# A minibinder against a bacterial lipocalin-like protein

The target is a bacterial lipocalin-like domain-containing protein. Its site combines strands rich in aromatic residues, several loops and a helical stretch with hydrophobic and basic side chains. The binder is a helical minibinder of 67 residues.

Target sequence: MKLPLFFLLLVTLSACNEGKSSDTVTEQEAQQDLALKLNGTWEMVGYYNYVNNKITDSFQPNLGYRQVKMYTDQKVMWSKNVPSDSSEWFGYGSYKQDNDELTETLEYGSEMMRRIIEEKHEFKYELVLEKNRFSQIEVDDEGNRLYSENYKRIE

Starting binder: MKELSKKARRILRKMYMAGGFPGFVIKQALELLKDADDVSEMREVVEDFAEKYFDDNLVDEAEEILQ

A model of the two together, with the target as the first chain:
Amino acid sequence: MKLPLFFLLLVTLSACNEGKSSDTVTEQEAQQDLALKLNGTWEMVGYYNYVNNKITDSFQPNLGYRQVKMYTDQKVMWSKNVPSDSSEWFGYGSYKQDNDELTETLEYGSEMMRRIIEEKHEFKYELVLEKNRFSQIEVDDEGNRLYSENYKRIE
Amino acid sequence: MKELSKKARRILRKMYMAGGFPGFVIKQALELLKDADDVSEMREVVEDFAEKYFDDNLVDEAEEILQ
Repeated sequence: MKLPLFFLLLVTLSACNEGKSSDTVTEQEAQQDLALKLNGTWEMVGYYNYVNNKITDSFQPNLGYRQVKMYTDQKVMWSKNVPSDSSEWFGYGSYKQDNDELTETLEYGSEMMRRIIEEKHEFKYELVLEKNRFSQIEVDDEGNRLYSENYKRIE
Repeated sequence: MKELSKKARRILRKMYMAGGFPGFVIKQALELLKDADDVSEMREVVEDFAEKYFDDNLVDEAEEILQ
């Protein structure tokens, strides 16, 4: 008989689940709090393209290309070094991080960024944040992923 | 239809990798290139972006794709 008695013992063991469930939830919340901070310096390591929310292609920067982002408690700045092109790209502003959403409000930047900012100064992204990596994901109006800039922490 | 979509993504790759265009600009280009009915309209989109952002080489780099 046998199997039913074995299951009853498992139910008895689950009597401790309430405290363990609380510990599990508390640990997840603590890990989320640690993973939510963008503070520091980050270097872009690649781009992903998405189709149906799945990565279909990934590209690494060309030789000599660098893109660095810096975040403080409330401010963001970034710059690009594009050695094959004389284009200048940098921006400065404020940001807010709300779970999986990153909103950057740019105040000024390079000449081309200032022209962009005159038309639109608030930029929203889906954010996937880990302690030492993050993805800044561009989404369409329906929330479908288009492509992402992917960063590693260097500070 | 499918060929135009492939051409659009190849052009966007050039804008990312060679031109350093920010993601916001790439999003705008994607929408316009997806709405293009033929290669001629795609070329117009590329020319407009090249002029707006002072990237004279963008058209030449895209021409292989547009033929």

Nothing here is measured: all structures and binding effects are computational predictions. Each round makes one mutation in the incumbent, the best design so far.

## The turn between helices 1 and 2

Round 1. Judged against the starting design, serine in place of Gly19 confers diminished predicted binding. Gly19 ends binder helix 1 and grazes target Val82, Asp85, Ser87 and Trp89. The serine variant cannot be placed reliably on the target, so there are no new contacts to explain the loss. Glycine stays.

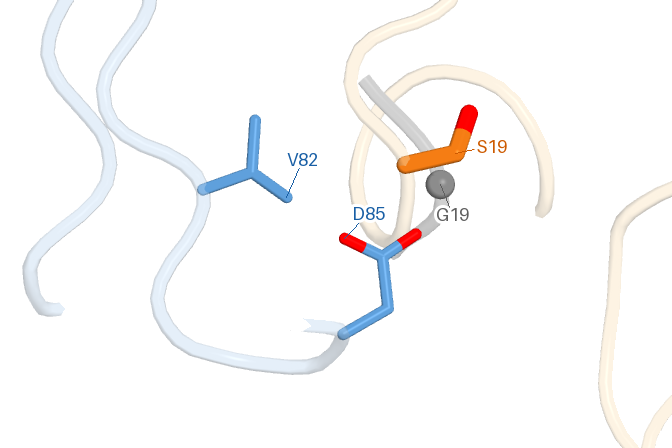
Serine in place of Gly19 near target Val82 and Asp85, with the old residue gray, the new one orange and target residues blue. Each close-up shows one of several predicted models, with close polar atoms joined by dashes; only those that persist from model to model count as bonds in the text.

Round 2. Phenylalanine in place of Gly23 is evaluated, and the variant is predicted to bind about as tightly as the incumbent. Gly23 opens helix 2 with a backbone hydrogen bond to target Tyr147. Phenylalanine instead lies against target Tyr47, Glu138, Tyr147, Ser148 and Glu149, while binder Tyr16 gains contact with target Met44 and a hydrogen bond to Gln67. The added contacts may only offset the lost backbone bond. The mutation is not kept.

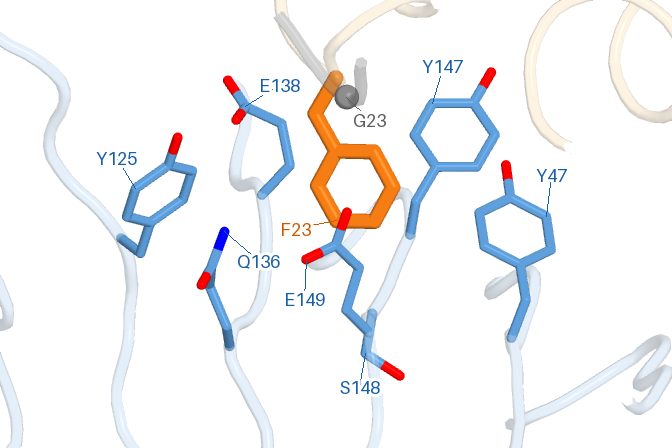
Phenylalanine in place of Gly23, with target residues including Tyr47, Glu138, Tyr147 and Glu149.

## The loop facing the target helix

Round 3. With aspartate in place of Phe54, the direction of predicted binding is upward. Phe54, in the loop after helix 3, rests against target Met112 and Arg115; aspartate keeps the Met112 contact. Binder Tyr16 gains target Met44 and a hydrogen bond to Gln67, binder Met17 reaches target Tyr65, and binder Lys52 loses its salt bridge to target Glu119. A carboxylate plausibly suits the positive surroundings of Arg115 better than a hydrophobic ring. Asp54 is carried forward.

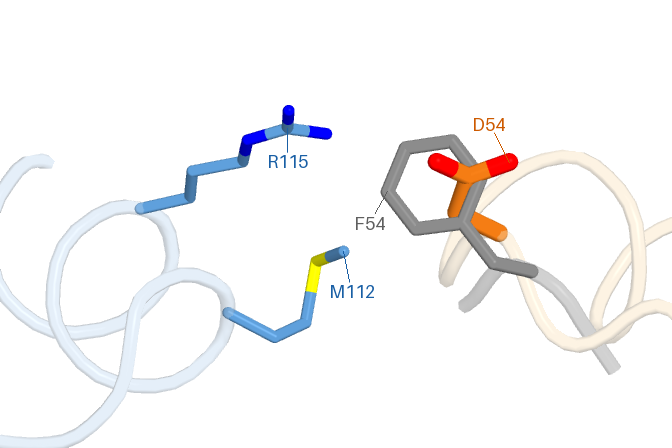
Aspartate in place of Phe54, beside target Met112 and Arg115.

Round 4. Valine in place of Asp54 versus the incumbent: the predicted binding advantage goes to the incumbent. Aspartate sits against target Met112, whereas valine only brushes Met112 and Arg115. Binder Lys52 regains its salt bridge, but target Tyr147 loses a backbone hydrogen bond from binder Lys27 and contact with binder Leu30. The result fits a preference for negative charge at position 54, and aspartate stays.

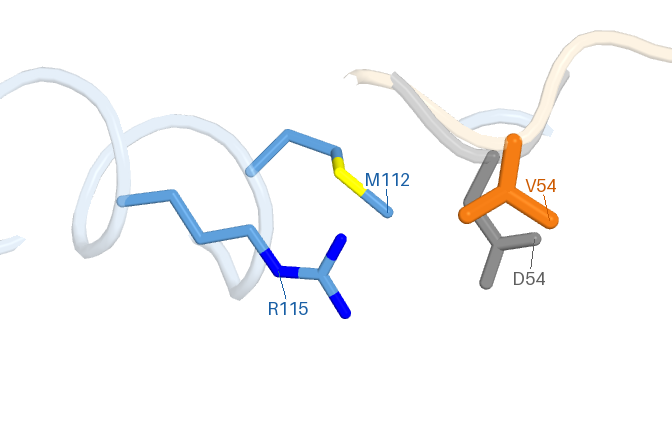
Valine in place of Asp54, beside target Met112 and Arg115.

## The tip of helix 1

Round 5. Judged against the incumbent, which now carries Asp54, serine in place of Gly19 confers improved predicted binding. Where glycine only skims the target, serine makes a backbone hydrogen bond to target Trp89, which may secure the end of the helix. This mutation loses in round 1, and the two backgrounds differ only at position 54, so its computed effect appears to depend on context. Ser19 joins the incumbent.

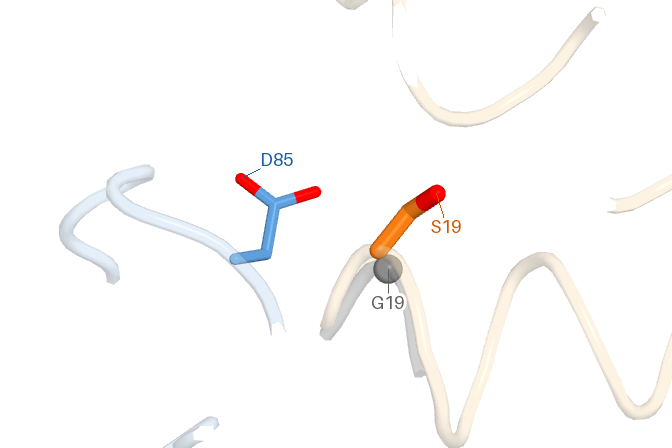
Serine in place of Gly19, near target Asp85.

## The end of helix 3 and its loop

Round 6. Aspartate in place of Tyr53 is under evaluation, and the result is a far looser predicted binder than the incumbent. Tyr53, on helix 3, covers target Met112 and Ile116. The variant has no trustworthy bound arrangement, so its contacts are unknown, but a short, charged side chain is probably a poor cover for that hydrophobic patch, although it helps one position along. Tyrosine stays.

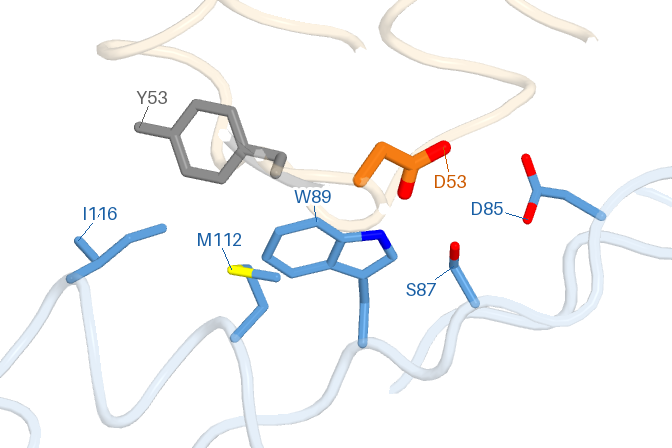
Aspartate in place of Tyr53, with the variant laid onto the earlier design's pose near target Trp89, Met112 and Ile116.

Round 7. For leucine in place of Asp54, predicted binding moves downward. Both side chains contact target Met112, so packing does not explain the difference. Phenylalanine, valine and leucine now all trail aspartate here, which supports the inference that charge or polarity near target Arg115 matters more than hydrophobic bulk. Asp54 is retained.

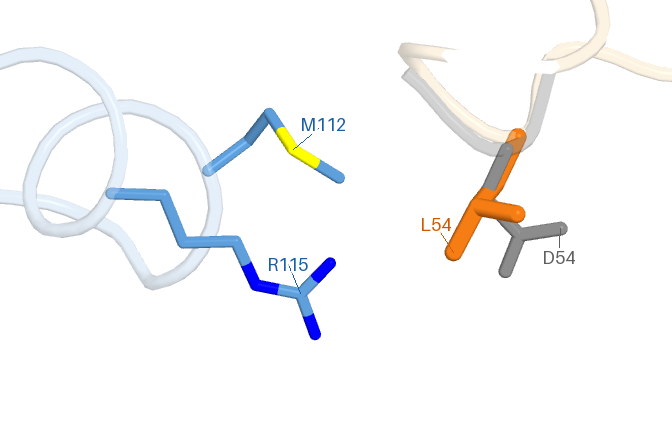
Leucine in place of Asp54, beside target Met112 and Arg115.

## Helix 2 and the amino terminus

Round 8. Tryptophan in place of Gly23 versus the incumbent: a large advantage to the incumbent in predicted binding. Glycine brings the binder backbone within hydrogen-bonding reach of target Tyr147, while the tryptophan variant finds no dependable placement. Since phenylalanine is tolerated in the starting background, there seems to be some room here, but perhaps too little for the larger indole. Glycine stays.

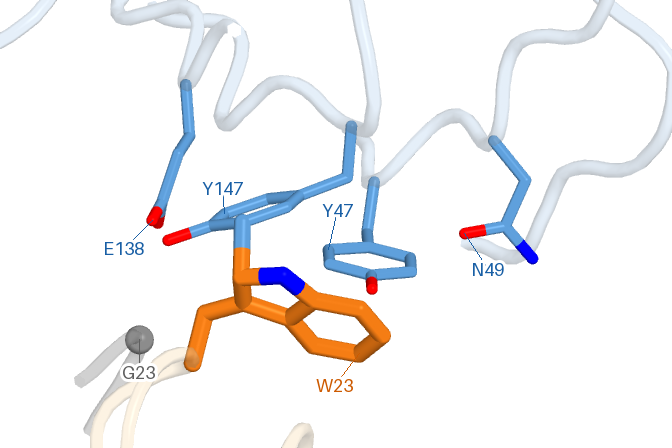
Tryptophan in place of Gly23, with target Tyr47, Asn49, Glu138 and Tyr147.

Round 9. Compared with the incumbent, lysine in place of Met1 confers greatly diminished predicted binding. The terminal methionine lightly touches target Asp140 and Asn144, and lysine holds no consistent contact. Binder Leu30 also loses target Tyr147. These small changes do not account for so large a drop. Met1 is retained.

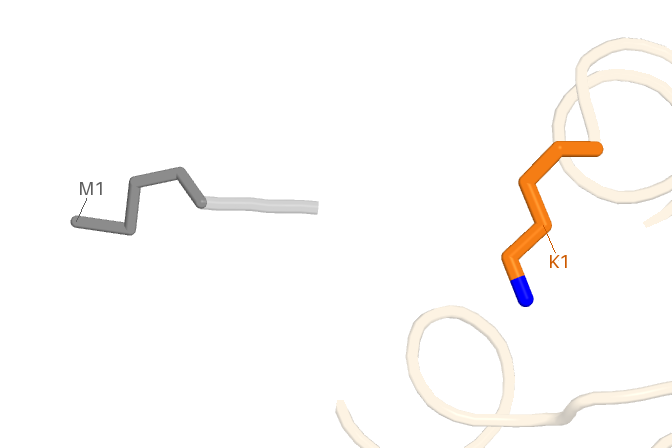
Lysine in place of Met1, with the old binder laid onto the new pose and no target residue near enough to draw.

Round 10. Tyrosine in place of Phe24 is evaluated, and the variant is a tighter predicted binder than the incumbent. On helix 2, either ring nestles against target Ile116, Lys120 and Phe123, so the contacts leave the gain unexplained. The hydroxyl may suit the partly polar edge near Lys120 while the ring preserves the packing, though no new hydrogen bond appears. Tyr24 is carried forward with Ser19 and Asp54.

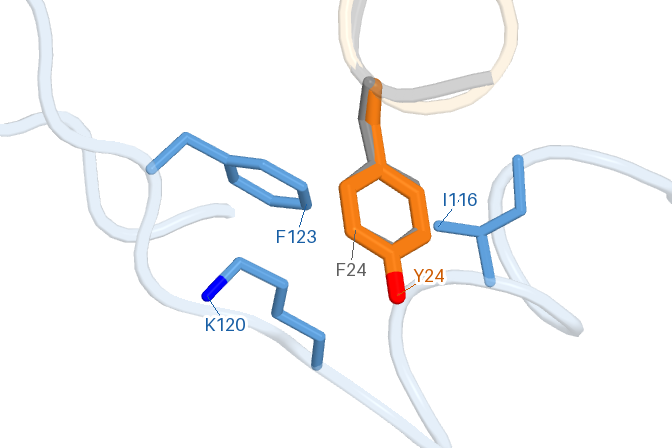
Tyrosine in place of Phe24, with target Ile116, Lys120 and Phe123.

Round 11. With tyrosine in place of Lys27, the direction of predicted binding is steeply downward. Lys27, on helix 2, lies along target Glu138 and Leu146, forms a salt bridge with Glu138 and donates a hydrogen bond to the Val139 backbone. Tyrosine keeps only Leu146. Binder Tyr16 and Met17 lose target Phe59 and Asn62 respectively, and binder Glu61 approaches the like-charged target Asp85. Losing the ammonium group and its polar partners is the likely main cost. Lysine stays.

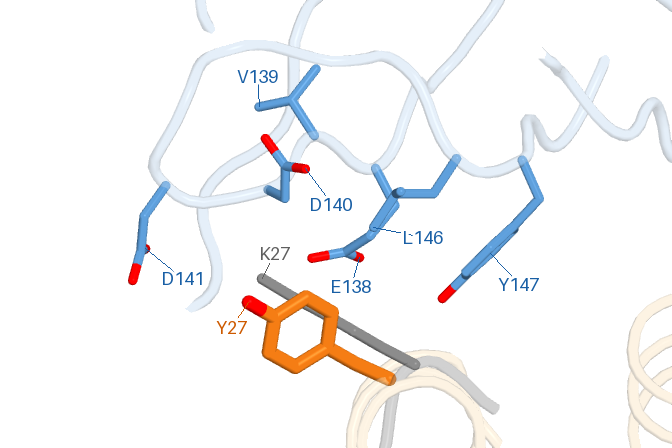
Tyrosine in place of Lys27, with target residues including Glu138, Val139 and Leu146.

## The face of helix 1 and the following turn

Round 12. Serine in place of Arg9 versus the incumbent: predicted binding favors the incumbent. Arg9 reaches from helix 1 to target Asn49, whereas serine has no lasting contact with the target. Binder Tyr16 also loses target Phe59. Serine is probably too short to span the gap, and arginine is retained.

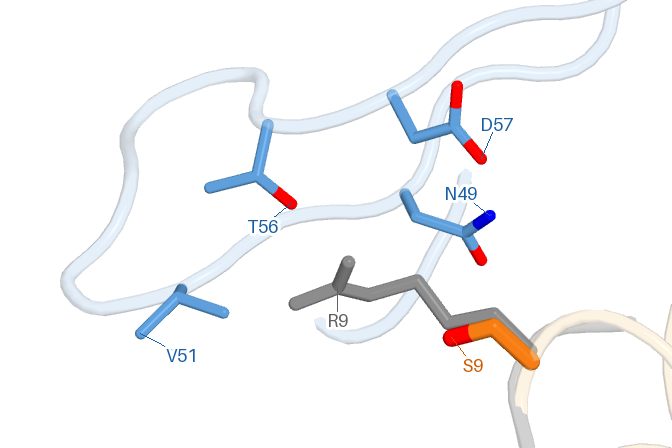
Serine in place of Arg9, with target Asn49, Val51, Thr56 and Asp57.

Round 13. Judged against the incumbent, glutamine in place of Met17 confers much weaker predicted binding. Met17, on helix 1, fits against target Phe59, Pro61, Asn62 and Tyr65. Glutamine trades Tyr65 for Tyr47 and adds a hydrogen bond to the target's Gln60 backbone. Binder Pro22 gains target Ile116. Binder Tyr16 gains target Tyr147 but loses Met44 and its hydrogen bonds to Gln67 and Glu149. The polar amide seems to win its own bond at the expense of its neighbour's. Methionine stays.

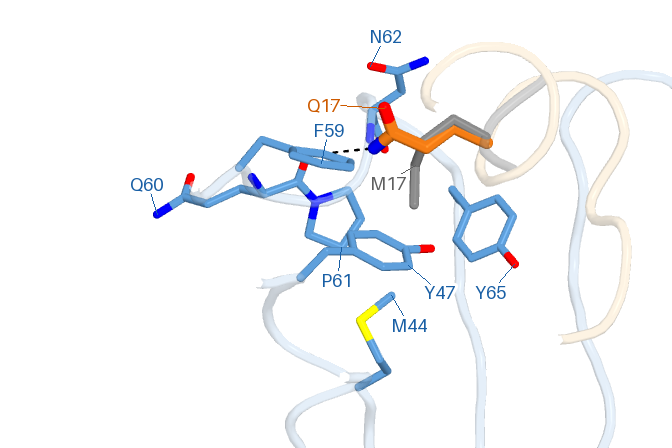
Glutamine in place of Met17, with target residues including Tyr47, Phe59, Gln60 and Tyr65.

Round 14. Valine in place of Pro22 is tested, and the variant is expected to bind far more loosely than the incumbent. Pro22, in the turn before helix 2, leans on target Trp89 and Met113. Valine keeps both and adds Trp78, and binder Asn57 meets target Asp85. However, binder Ser19 loses its backbone hydrogen bond to Trp89, and binder Met17 loses target Asn62. Proline's restricted backbone may hold the turn in shape. It is retained.

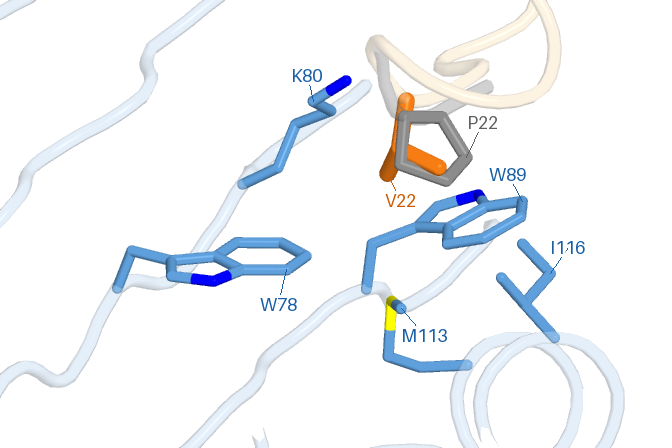
Valine in place of Pro22, with target residues including Trp78, Trp89 and Met113.

Round 15. For leucine in place of Arg13, predicted binding moves sharply downward. Arg13, on helix 1, rests on target Phe59. Leucine keeps that contact and adds target Asn49 and Tyr147, and binder Pro22 gains target Ile116. Yet binder Tyr16, Met17 and Lys27 lose their contacts with target Phe59, Asn62 and Leu146 respectively. The extra local packing may come with a shift that unsettles the wider interface. Arginine stays.

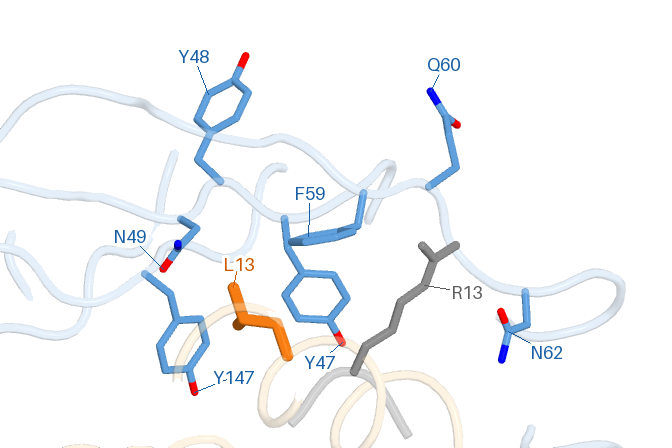
Leucine in place of Arg13, with target residues including Asn49, Phe59, Asn62 and Tyr147.

## Around the target's Asp85 loop

Round 16. Phenylalanine in place of Glu61 versus the incumbent: the advantage in modelled binding lies with the incumbent. Glu61, on helix 4, has no persistent target contact, and phenylalanine only grazes target Ser84. The contacts say little about the loss, though a mostly exposed hydrophobic ring may be a poor exchange for a well-solvated glutamate. Glu61 is retained.

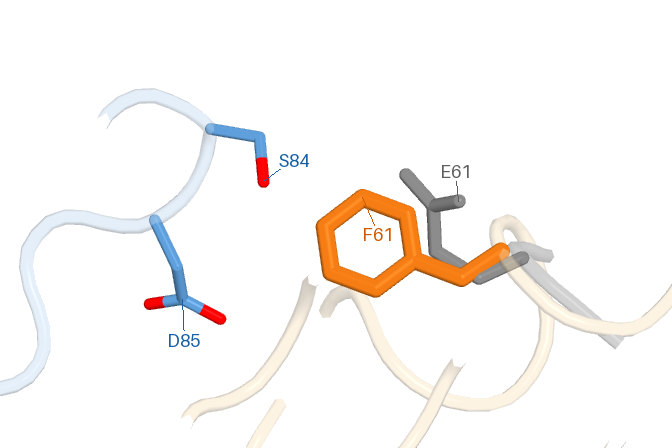
Phenylalanine in place of Glu61, near target Ser84 and Asp85.

Round 17. Set against the incumbent, leucine in place of Ser19 confers greatly reduced predicted binding. The backbone hydrogen bond to target Trp89 gives way to glancing contacts with Val82, Asp85 and Trp89. Binder Tyr16 loses its hydrogen bond to target Gln67, and binder Met17 loses target Tyr65. Leucine is probably too bulky for the helix tip to seat closely. Serine stays.

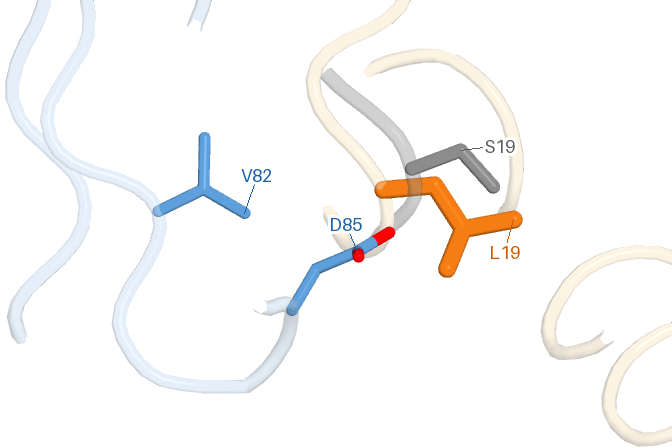
Leucine in place of Ser19, near target Val82 and Asp85.

## The whole interface

The best design is the round 10 variant, with serine in place of Gly19, tyrosine in place of Phe24 and aspartate in place of Phe54. Its predicted binding is far better than that of the start, and its interface is modelled with confidence. In this complex, binder Asp54 forms a salt bridge with target Arg115, consistent with the charge preference inferred earlier.

Final binder: MKELSKKARRILRKMYMASGFPGYVIKQALELLKDADDVSEMREVVEDFAEKYDDDNLVDEAEEILQ

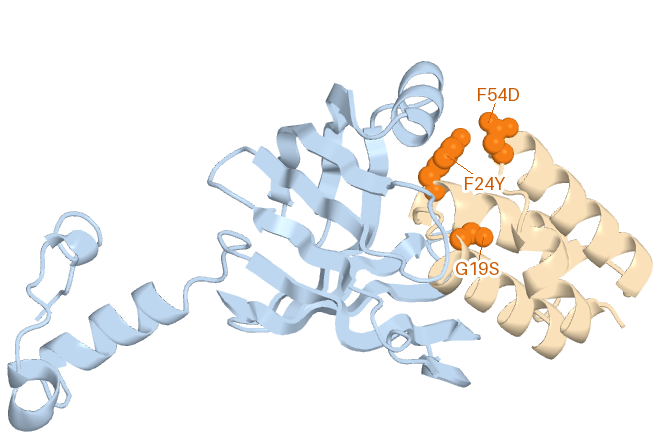
The final complex, with the target pale blue, the binder pale orange and side chains that differ from the start as orange spheres.

Along binder helix 1, the predictions favor long arginines at positions 9 and 13, reaching target Asn49 and Phe59, and a flexible, nonpolar methionine at 17 against target Phe59, Pro61 and Tyr65. Binder Tyr16 is never mutated, but it combines ring packing with hydrogen bonds to target Gln67 and Glu149, and several losing variants disturb its contacts.

Around the turn, they favor compact residues that allow backbone hydrogen bonds to target Lys80, Trp89 and Tyr147: serine at binder position 19 when Asp54 is present, proline at 22, and glycine at 23, where phenylalanine only ties. Binder positions 24 and 53 do best with tyrosine rings against target Ile116 and its neighbours. Complementary charges complete the interface, with binder Lys27 meeting target Glu138 and binder Asp54 meeting target Arg115.

The predictions disfavor leucine at 19, tryptophan at 23, glutamine at 17, aspartate at 53, a short side chain at 9, and hydrophobic replacements for the charged residues at 13, 27, 54 and 61. They also prefer methionine to lysine at position 1, for no clear structural reason. Above all, they disfavor extra contacts at one residue that come at the cost of hydrogen bonds and packing elsewhere.